# A nanobody interface with an archaeal AsnC/Lrp domain protein

The target was a transcription regulator AsnC/Lrp ligand binding domain-containing protein from unclassified Theionarchaea, possibly represented by a single domain. Its binding site comprised helices and adjoining loops, where hydrophobic side chains lay among charged ones.

Target sequence: MIKVFVILRTDCPDIYECADKATHVPGVIRSVPLYGEGDIMIEMLVKDLRQLKVRNRLLRVNPLVKNTQTFICMDEVKE

Starting nanobody sequence: QVQLQESGGGLVQPGGSLRLSCSASGSSISNYLMGWYRQALGKQRELVANILSYGYANYIDSVKGRFTISRDNAKNMVYLQMNSLKPEDTAVYFCNAEDTSDSPSDDDGEYWGQGTQVTVSS

Modelled complex:
């Protein structure tokens, strides 16, 4: 499994409603509304990059999600 | 491998209602993201509404509260109920199906209907 973080930039009037909608995408572990530059941080697990493409598409089916930026995690530094 | 056919378009007065239908054949739409798009004369095709396989719906702001998308997976049908129609809703409406199953796909998995004309005029 590959861990990824995705930052959603949104025009959502109710950020918590949009964050909740994002949790319905398979593999999403957490959906966290943000102040500042990013609107919502998504933590999710995917099997491979093909699945990542599909899951990212699902995050953007809400037209209030205007942009996404995806970060693929390296191995954790801990034991 | 999915074929889509729209119906239910027509001429209606401002404030009127229409119900569009999209009939799918070739495969079940159960795992598809289904959507309605529209294209007005001289403009680019734009999303109107979509509905996830789980029944979760999204709308653009200009139609929110007036339009309702729904799906009947058993009948392989998608609907768009359009109420309080305005002249700016005049367009060709297209049904769209996009494969969003959890399994990787080697095909593009996106299909379009031929469109149905909706005209809102007095």
């Amino acid at each position: 499994m590959i861990k990824v973080f995705v930052i959603l930039r949104t025009d959502c009037p109710d950020i918590y409603e949009c964050a909740d909608k994002a949790t319905h995408v398979p593999g999403v572990i957490r959906s966290v509304p943000l102040y500042g530059e990013g609107d919502i941080m998504i933590e999710m697990l995917v099997k491979d990059l093909r699945q990542l493409k599909v899951r990212n598409r699902l995050l953007r089916v809400n037209p209030l999600v205007k942009n996404t930026q995806t970060f693929i995690c390296m191995d954790e530094v801990k034991e | 491998q999915v074929q889509l056919q729209e119906s239910g378009g027509g001429l209606v007065q401002p404030g009127g209602s229409l119900r569009l239908s999209c009939s799918a054949s070739g495969s079940s739409i159960s795992n598809y993201l289904m959507g309605w798009y529209r294209q007005a004369l001289g403009k680019q095709r734009e999303l109107v509404a979509n509905i996830l396989s789980y029944g979760y719906a999204n709308y653009i702001d200009s139609v929110k509260g007036r339009f309702t998308i729904s799906r009947d997976n058993a009948k392989n049908m998608v609907y768009l109920q359009m109420n309080s129609l305005k002249p700016e809703d005049t367009a060709v409406y297209f049904c769209n199906a996009e494969d969003t199953s959890d399994s990787p796909s080697d095909d593009d998995g996106e299909y379009w209907g031929q469109g149905t004309q909706v005209t809102v005029s007095s």

Residues are numbered sequentially along each chain, without an antibody numbering scheme. All structures and binding effects described here were inferred by computation, not observed.

In the starting complex, binder Leu33, Asn50 and Leu52 gathered around target Val61, while binder Leu47 and Asn58 met target Pro63. In the binder's third complementarity-determining region (CDR3), Glu98 and Asp102 formed salt bridges with target Arg57 and Arg55, respectively. Each trial was compared with the parent sequence, meaning the best design up to that point.

## CDR3 and CDR2 against the target helices

The first trial set Ser105Thr against the parent sequence, and predicted binding was indistinguishable. In CDR3, Ser105 had only grazed target Arg50, and threonine found no lasting partner, so little seemed to be at stake. The edit was not retained.

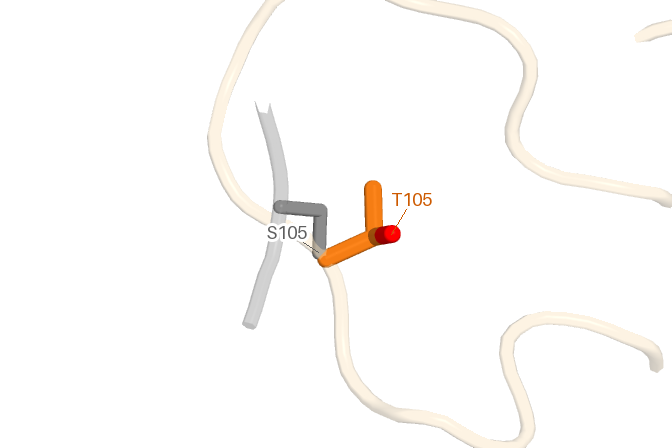
Ser105Thr, with no target residue near enough to draw; close-ups show the old side chain in gray, the new in orange and target residues in blue. Only one of the repeated predictions is pictured each time, with dashes for its possible hydrogen bonds; the description keeps to bonds found in a majority of the models.

After the combined edits Leu52Tyr, Thr100Phe, Ser105Thr and Glu110Arg, the interface was predicted to be far more stable. Tyr52 kept the leucine's contact with target Val61 and added Lys21. Where Thr100 had met only target Leu58, Phe100 also reached His24 and Val25. Glu110 had lacked a steady partner, whereas Arg110 lay against target Arg57 despite their like charges.

The binder also shifted: its Tyr56 left target His24 and hydrogen-bonded to Asp20, and its Asp108 backbone bonded to target Arg57. Binder Glu98 lost its packing against that arginine, and binder Asp102 its hydrogen bond to target Gln51. The larger aromatic side chains may have filled the site better, but no single edit could be credited. All four were carried forward.

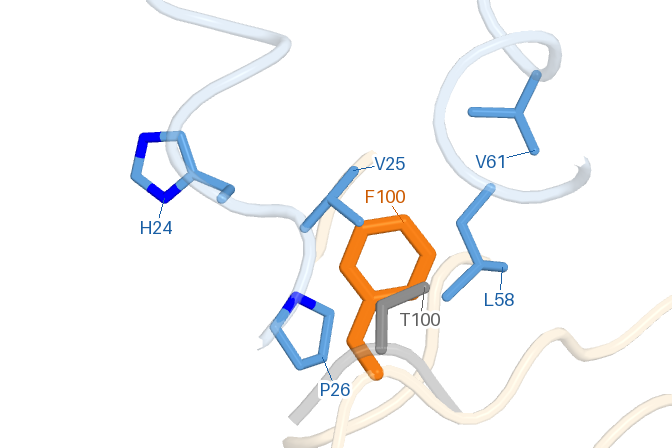
Thr100Phe with target His24, Val25, Pro26, Leu58 and Val61, the old binder overlaid on the new pose.

The Arg110Lys variant had much lower computed affinity than the parent sequence. Lysine remained near the positive charge of target Arg57 but no longer rested against it. The binder moved, and among other changes its Tyr56 exchanged a hydrogen bond to target Asp20 for one to His24. Flat arginine guanidinium groups can stack, so lysine may have kept the repulsion without the compensating contact.

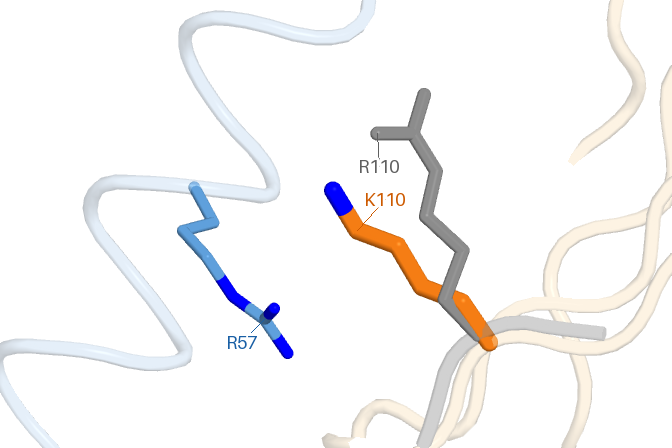
Arg110Lys with target Arg57, the old binder overlaid on the new pose.

Tyr52Trp was predicted to make a far worse binder. The tyrosine had fitted against target Lys21 and Val61, whereas the variant could not be placed reliably on the target. The bulkier indole was perhaps too large for a space that had accommodated leucine and tyrosine.

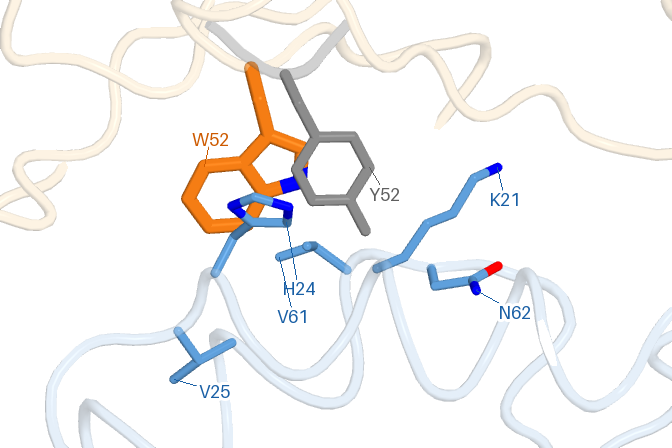
Tyr52Trp with target Lys21, His24, Val25, Val61 and Asn62.

With Ala57Thr in place, the modelled binder appeared to outbind the parent sequence. In CDR2, Ala57 had scarcely reached target Lys21, while Thr57 hydrogen-bonded to it through the binder's backbone. The branched side chain may therefore have acted indirectly, by favoring a suitable main-chain conformation. The edit was kept.

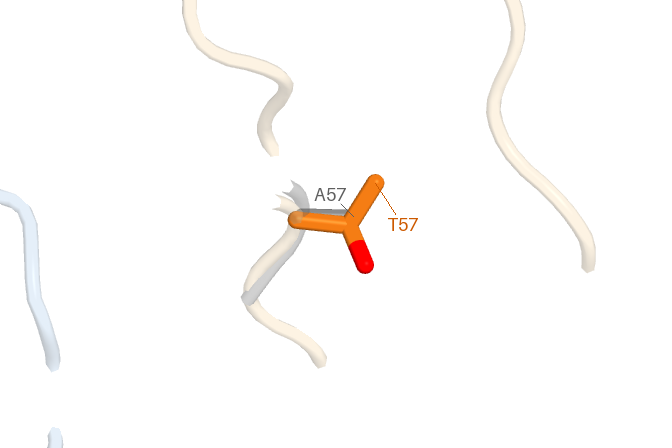
Ala57Thr, with no target residue close enough to be shown.

## Around target Arg57 and Val61

When Arg110Pro was compared with the updated parent sequence, its predicted binding was far inferior. No dependable binding geometry emerged. Proline could not reproduce the arginine's long reach to target Arg57, and its ring may also have distorted the CDR3 backbone.

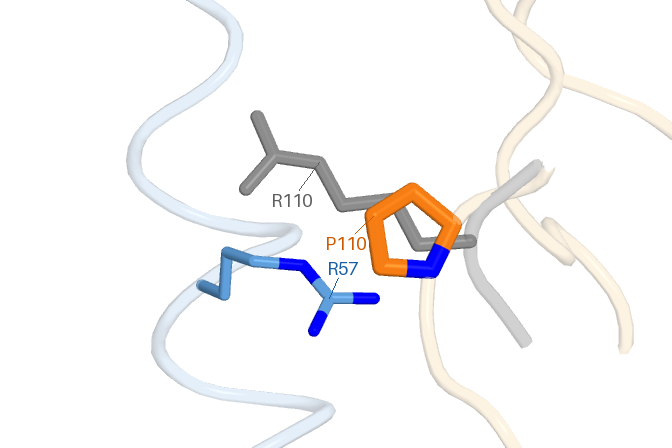
Arg110Pro with target Arg57, the variant superimposed on the earlier pose.

The modelled interface after Asn50Leu was much less stable. Binder Asn50 had hydrogen-bonded to the backbone of target Val61, and with leucine the binder's position became uncertain. Leucine is similar in size but has no polar side-chain group, which suggested that the hydrogen bond mattered.

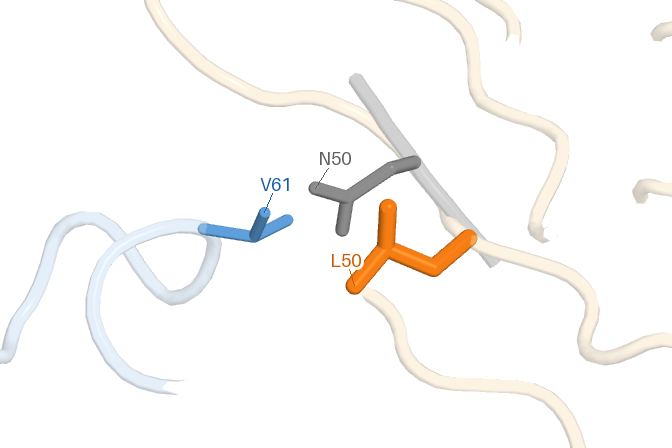
Asn50Leu with target Val61.

A trial combining Asn50Phe, Tyr54Glu, Tyr56Glu and Arg110Trp gave far lower predicted affinity. In the parent sequence, Tyr54 had contacted target Lys21 and His24, and Tyr56 had lain across target Glu17, Asp20 and Lys21. The variant's contacts could not be assigned with confidence. New glutamates near those acidic residues might have been repelled, but replacing binder Asn50 or Arg110 could also have explained the loss.

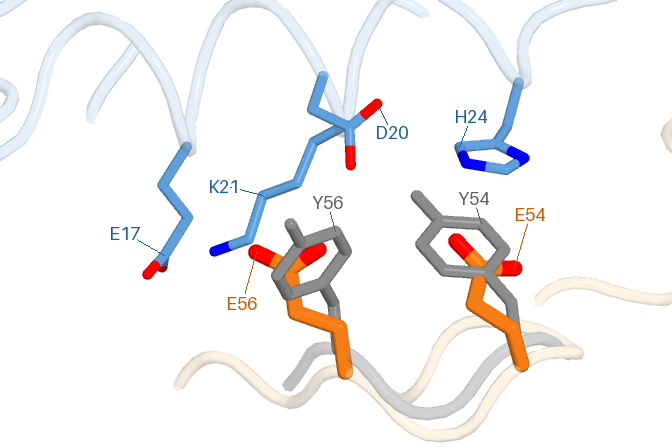
Tyr56Glu and Tyr54Glu with target Glu17, Asp20, Lys21 and His24, the variant superimposed on the earlier pose.

## Contacts with target Arg55, Lys21 and His24

Asp102Glu was predicted to be an essentially neutral change. The aspartate's salt bridge to target Arg55 gave way to glancing contacts with Pro26, Gly27, Gln51 and Arg55, and binder Tyr54 lost its hydrogen bond to the backbone of target Lys21. Neither interaction therefore seemed decisive. The parent sequence stayed unchanged.

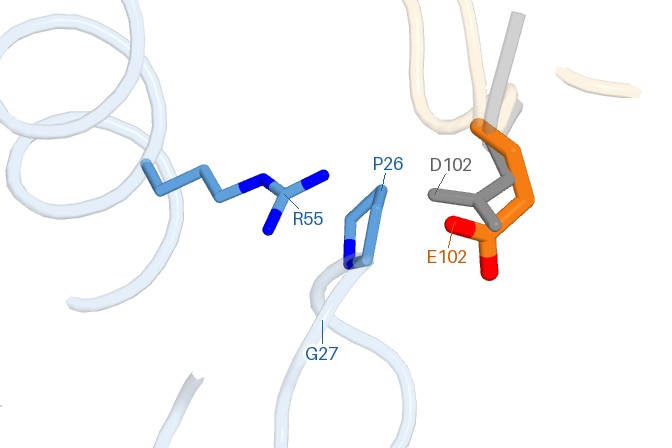
Asp102Glu with target Pro26, Gly27 and Arg55.

With Asn58Tyr, the binder was computed to underperform the parent sequence by a wide margin. Asn58 had hydrogen-bonded to target Lys21 and nestled against Asn62 and Pro63; tyrosine instead met Pro63 and Leu64. Binder Asn50 and Thr57 also lost their hydrogen bonds to the target, and binder Tyr52 parted from target Val61. The large ring apparently disturbed the surrounding CDR2 network.

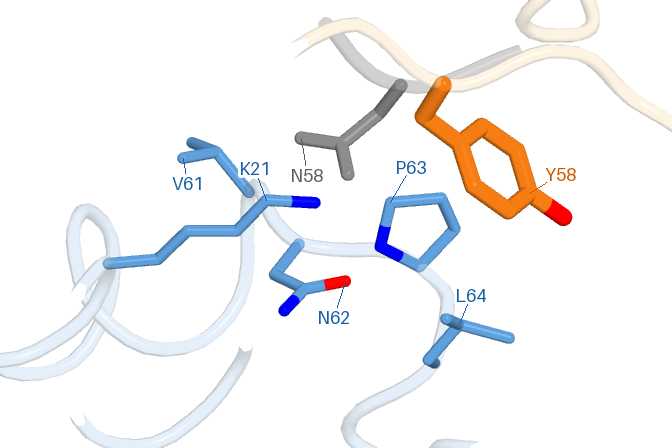
Asn58Tyr with target Lys21, Val61, Asn62, Pro63 and Leu64.

Set against the parent sequence, Tyr54Ile showed superior predicted binding. Isoleucine preserved the contact with target His24 but gave up the hydrogen bond to the Lys21 backbone, while binder Tyr52 lost contact with target Val61. These contacts did not explain the gain, although they suggested that a compact hydrophobic side chain sufficed beside His24. The edit was carried forward.

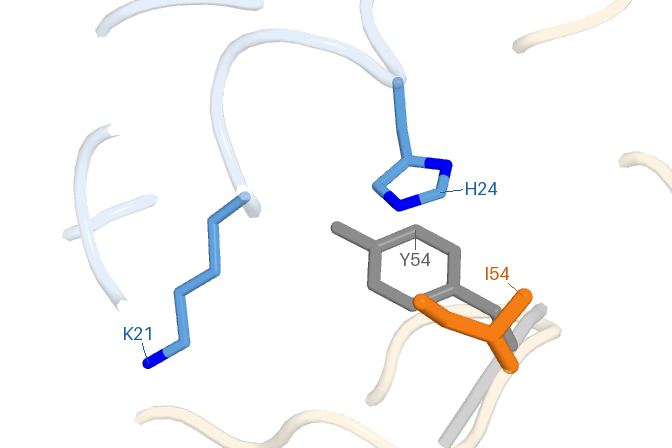
Tyr54Ile with target Lys21 and His24.

## The hydrophobic patch and its charged border

After Asn50Asp, Tyr52Ser, Asp102Ala and Ser103Gly, the interface was expected to be far less stable. The first three positions had engaged target Val61, Lys21 and Arg55, respectively, while Ser103 had no persistent partner. The variant gave no trustworthy arrangement. Losing the Asn50 hydrogen-bond donor and the Tyr52 ring were plausible causes, but the edits were not separated.

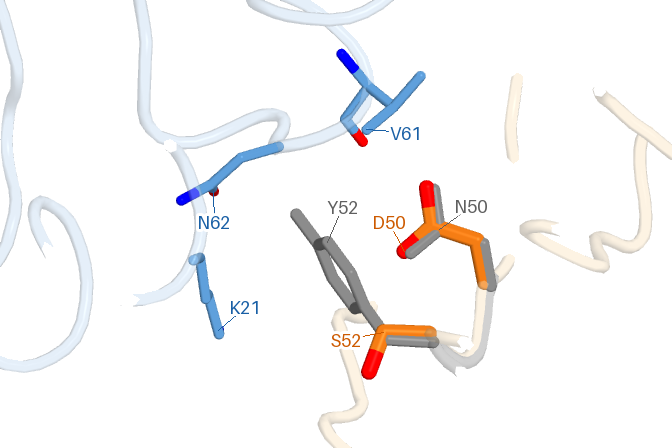
Tyr52Ser and Asn50Asp with target Lys21, Val61 and Asn62, the variant superimposed on the earlier pose.

The variant carrying Tyr52Phe, Thr105Ile, Gly109Ala and Arg110Tyr had much lower modelled affinity. Binder Thr105 and Gly109 had only brushed target Lys47 and Arg57, whereas Tyr52 and Arg110 had made fuller contacts. The new complex was too uncertain to interpret. Removing Arg110 might have been enough, so the missing Tyr52 hydroxyl could not be singled out.

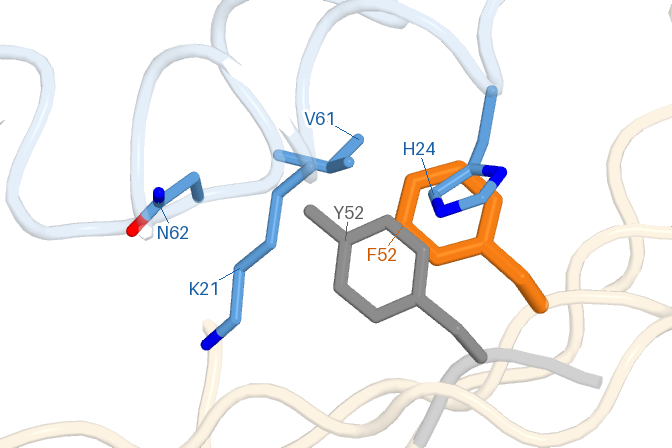
Tyr52Phe with target Lys21, His24, Val61 and Asn62.

Glu98Leu was predicted to yield a worse binder. Leucine retained the glutamate's contact with target Leu58 but could not form its salt bridge to Arg57, and binder Arg110 also left that arginine. Binder Tyr52 and Phe100 gained contact with target Val61, without making up the difference. The negative charge of Glu98 may have helped the two arginines lie together.

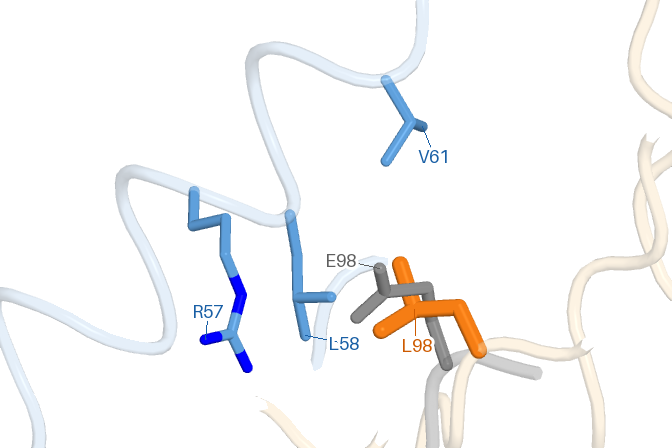
Glu98Leu with target Arg57, Leu58 and Val61.

With Asn50Phe, Tyr56Lys, Asn58Ser and Arg110Tyr in place, predicted binding fell far below that of the parent sequence. The original CDR2 side chains had hydrogen-bonded to target Val61, Asp20 and Lys21, and Arg110 had leaned on target Arg57. No clear binding mode remained, possibly because both loops lost anchors together.

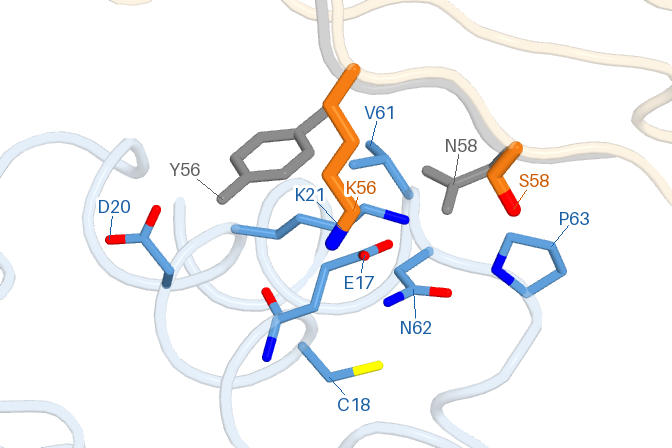
Tyr56Lys and Asn58Ser with target Glu17, Cys18, Asp20, Lys21, Val61, Asn62 and Pro63.

A trial of Leu33Glu, Ser101Ile, Asp107Leu and Gly109Arg gave computed binding far inferior to that of the parent sequence. In CDR1, Leu33 had rested against target Val61. Binder Ser101 and Gly109 had skimmed target Pro26 and Arg57, and Asp107 had made no steady contact. The variant's placement was unresolved. A carboxylate beside hydrophobic Val61, or more positive charge near Arg57, could have been responsible.

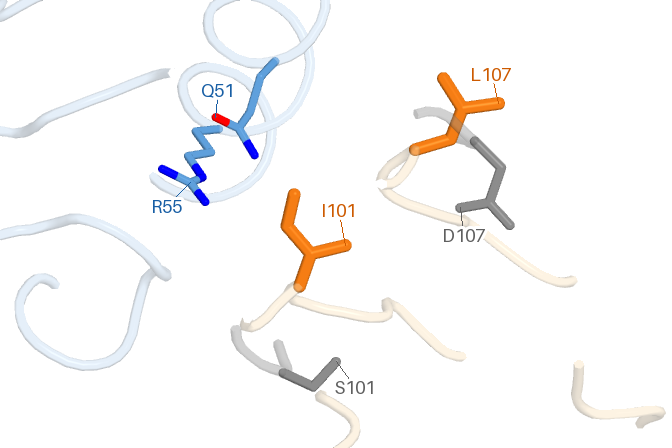
Ser101Ile and Asp107Leu with target Gln51 and Arg55.

## The interface as a whole

The best design combined Leu52Tyr, Tyr54Ile, Ala57Thr, Thr100Phe, Ser105Thr and Glu110Arg. Its interface was modelled with confidence, and its predicted binding was far better than that of the starting nanobody.

Final sequence: QVQLQESGGGLVQPGGSLRLSCSASGSSISNYLMGWYRQALGKQRELVANIYSIGYTNYIDSVKGRFTISRDNAKNMVYLQMNSLKPEDTAVYFCNAEDFSDSPTDDDGRYWGQGTQVTVSS

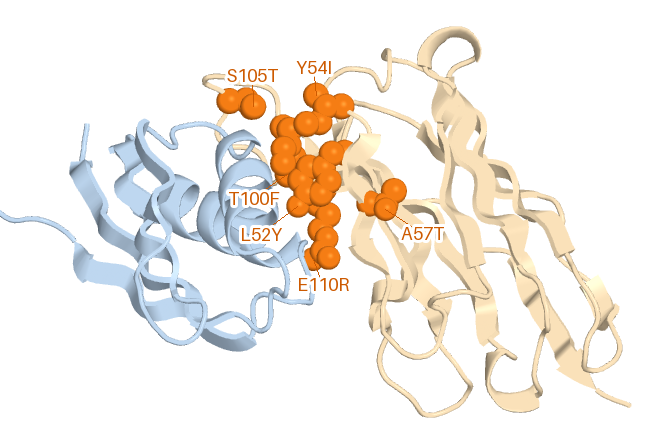
The whole final complex, with the target in pale blue, the binder in pale orange and side chains that differ from the start as orange spheres.

The predictions favored hydrophobic cover for target His24, Val25, Leu58, Val61 and Pro63, supplied by binder Ile54, Phe100, Leu33 and Leu47. Beside this patch they favored small amides at binder positions 50 and 58, bonding to the target's Val61 backbone and to Lys21. Binder Tyr52, Tyr56 and Thr57 completed the enclosure of Lys21, with Tyr56 also bonding to target Asp20. Around target Arg57, the preferred arrangement was binder Arg110 accompanied by acidic Glu98 and Asp108. Support for Leu33, Tyr56 and Phe100 came only from contacts and combined edits, and for Leu47 and Asp108 from contacts alone.

Binder positions 102 and 105 tolerated conservative changes. The edits to avoid, according to the predictions, were those that made position 50 nonpolar, enlarged position 52 to tryptophan or 58 to tyrosine, removed the charge at 98, or replaced Arg110, even with lysine.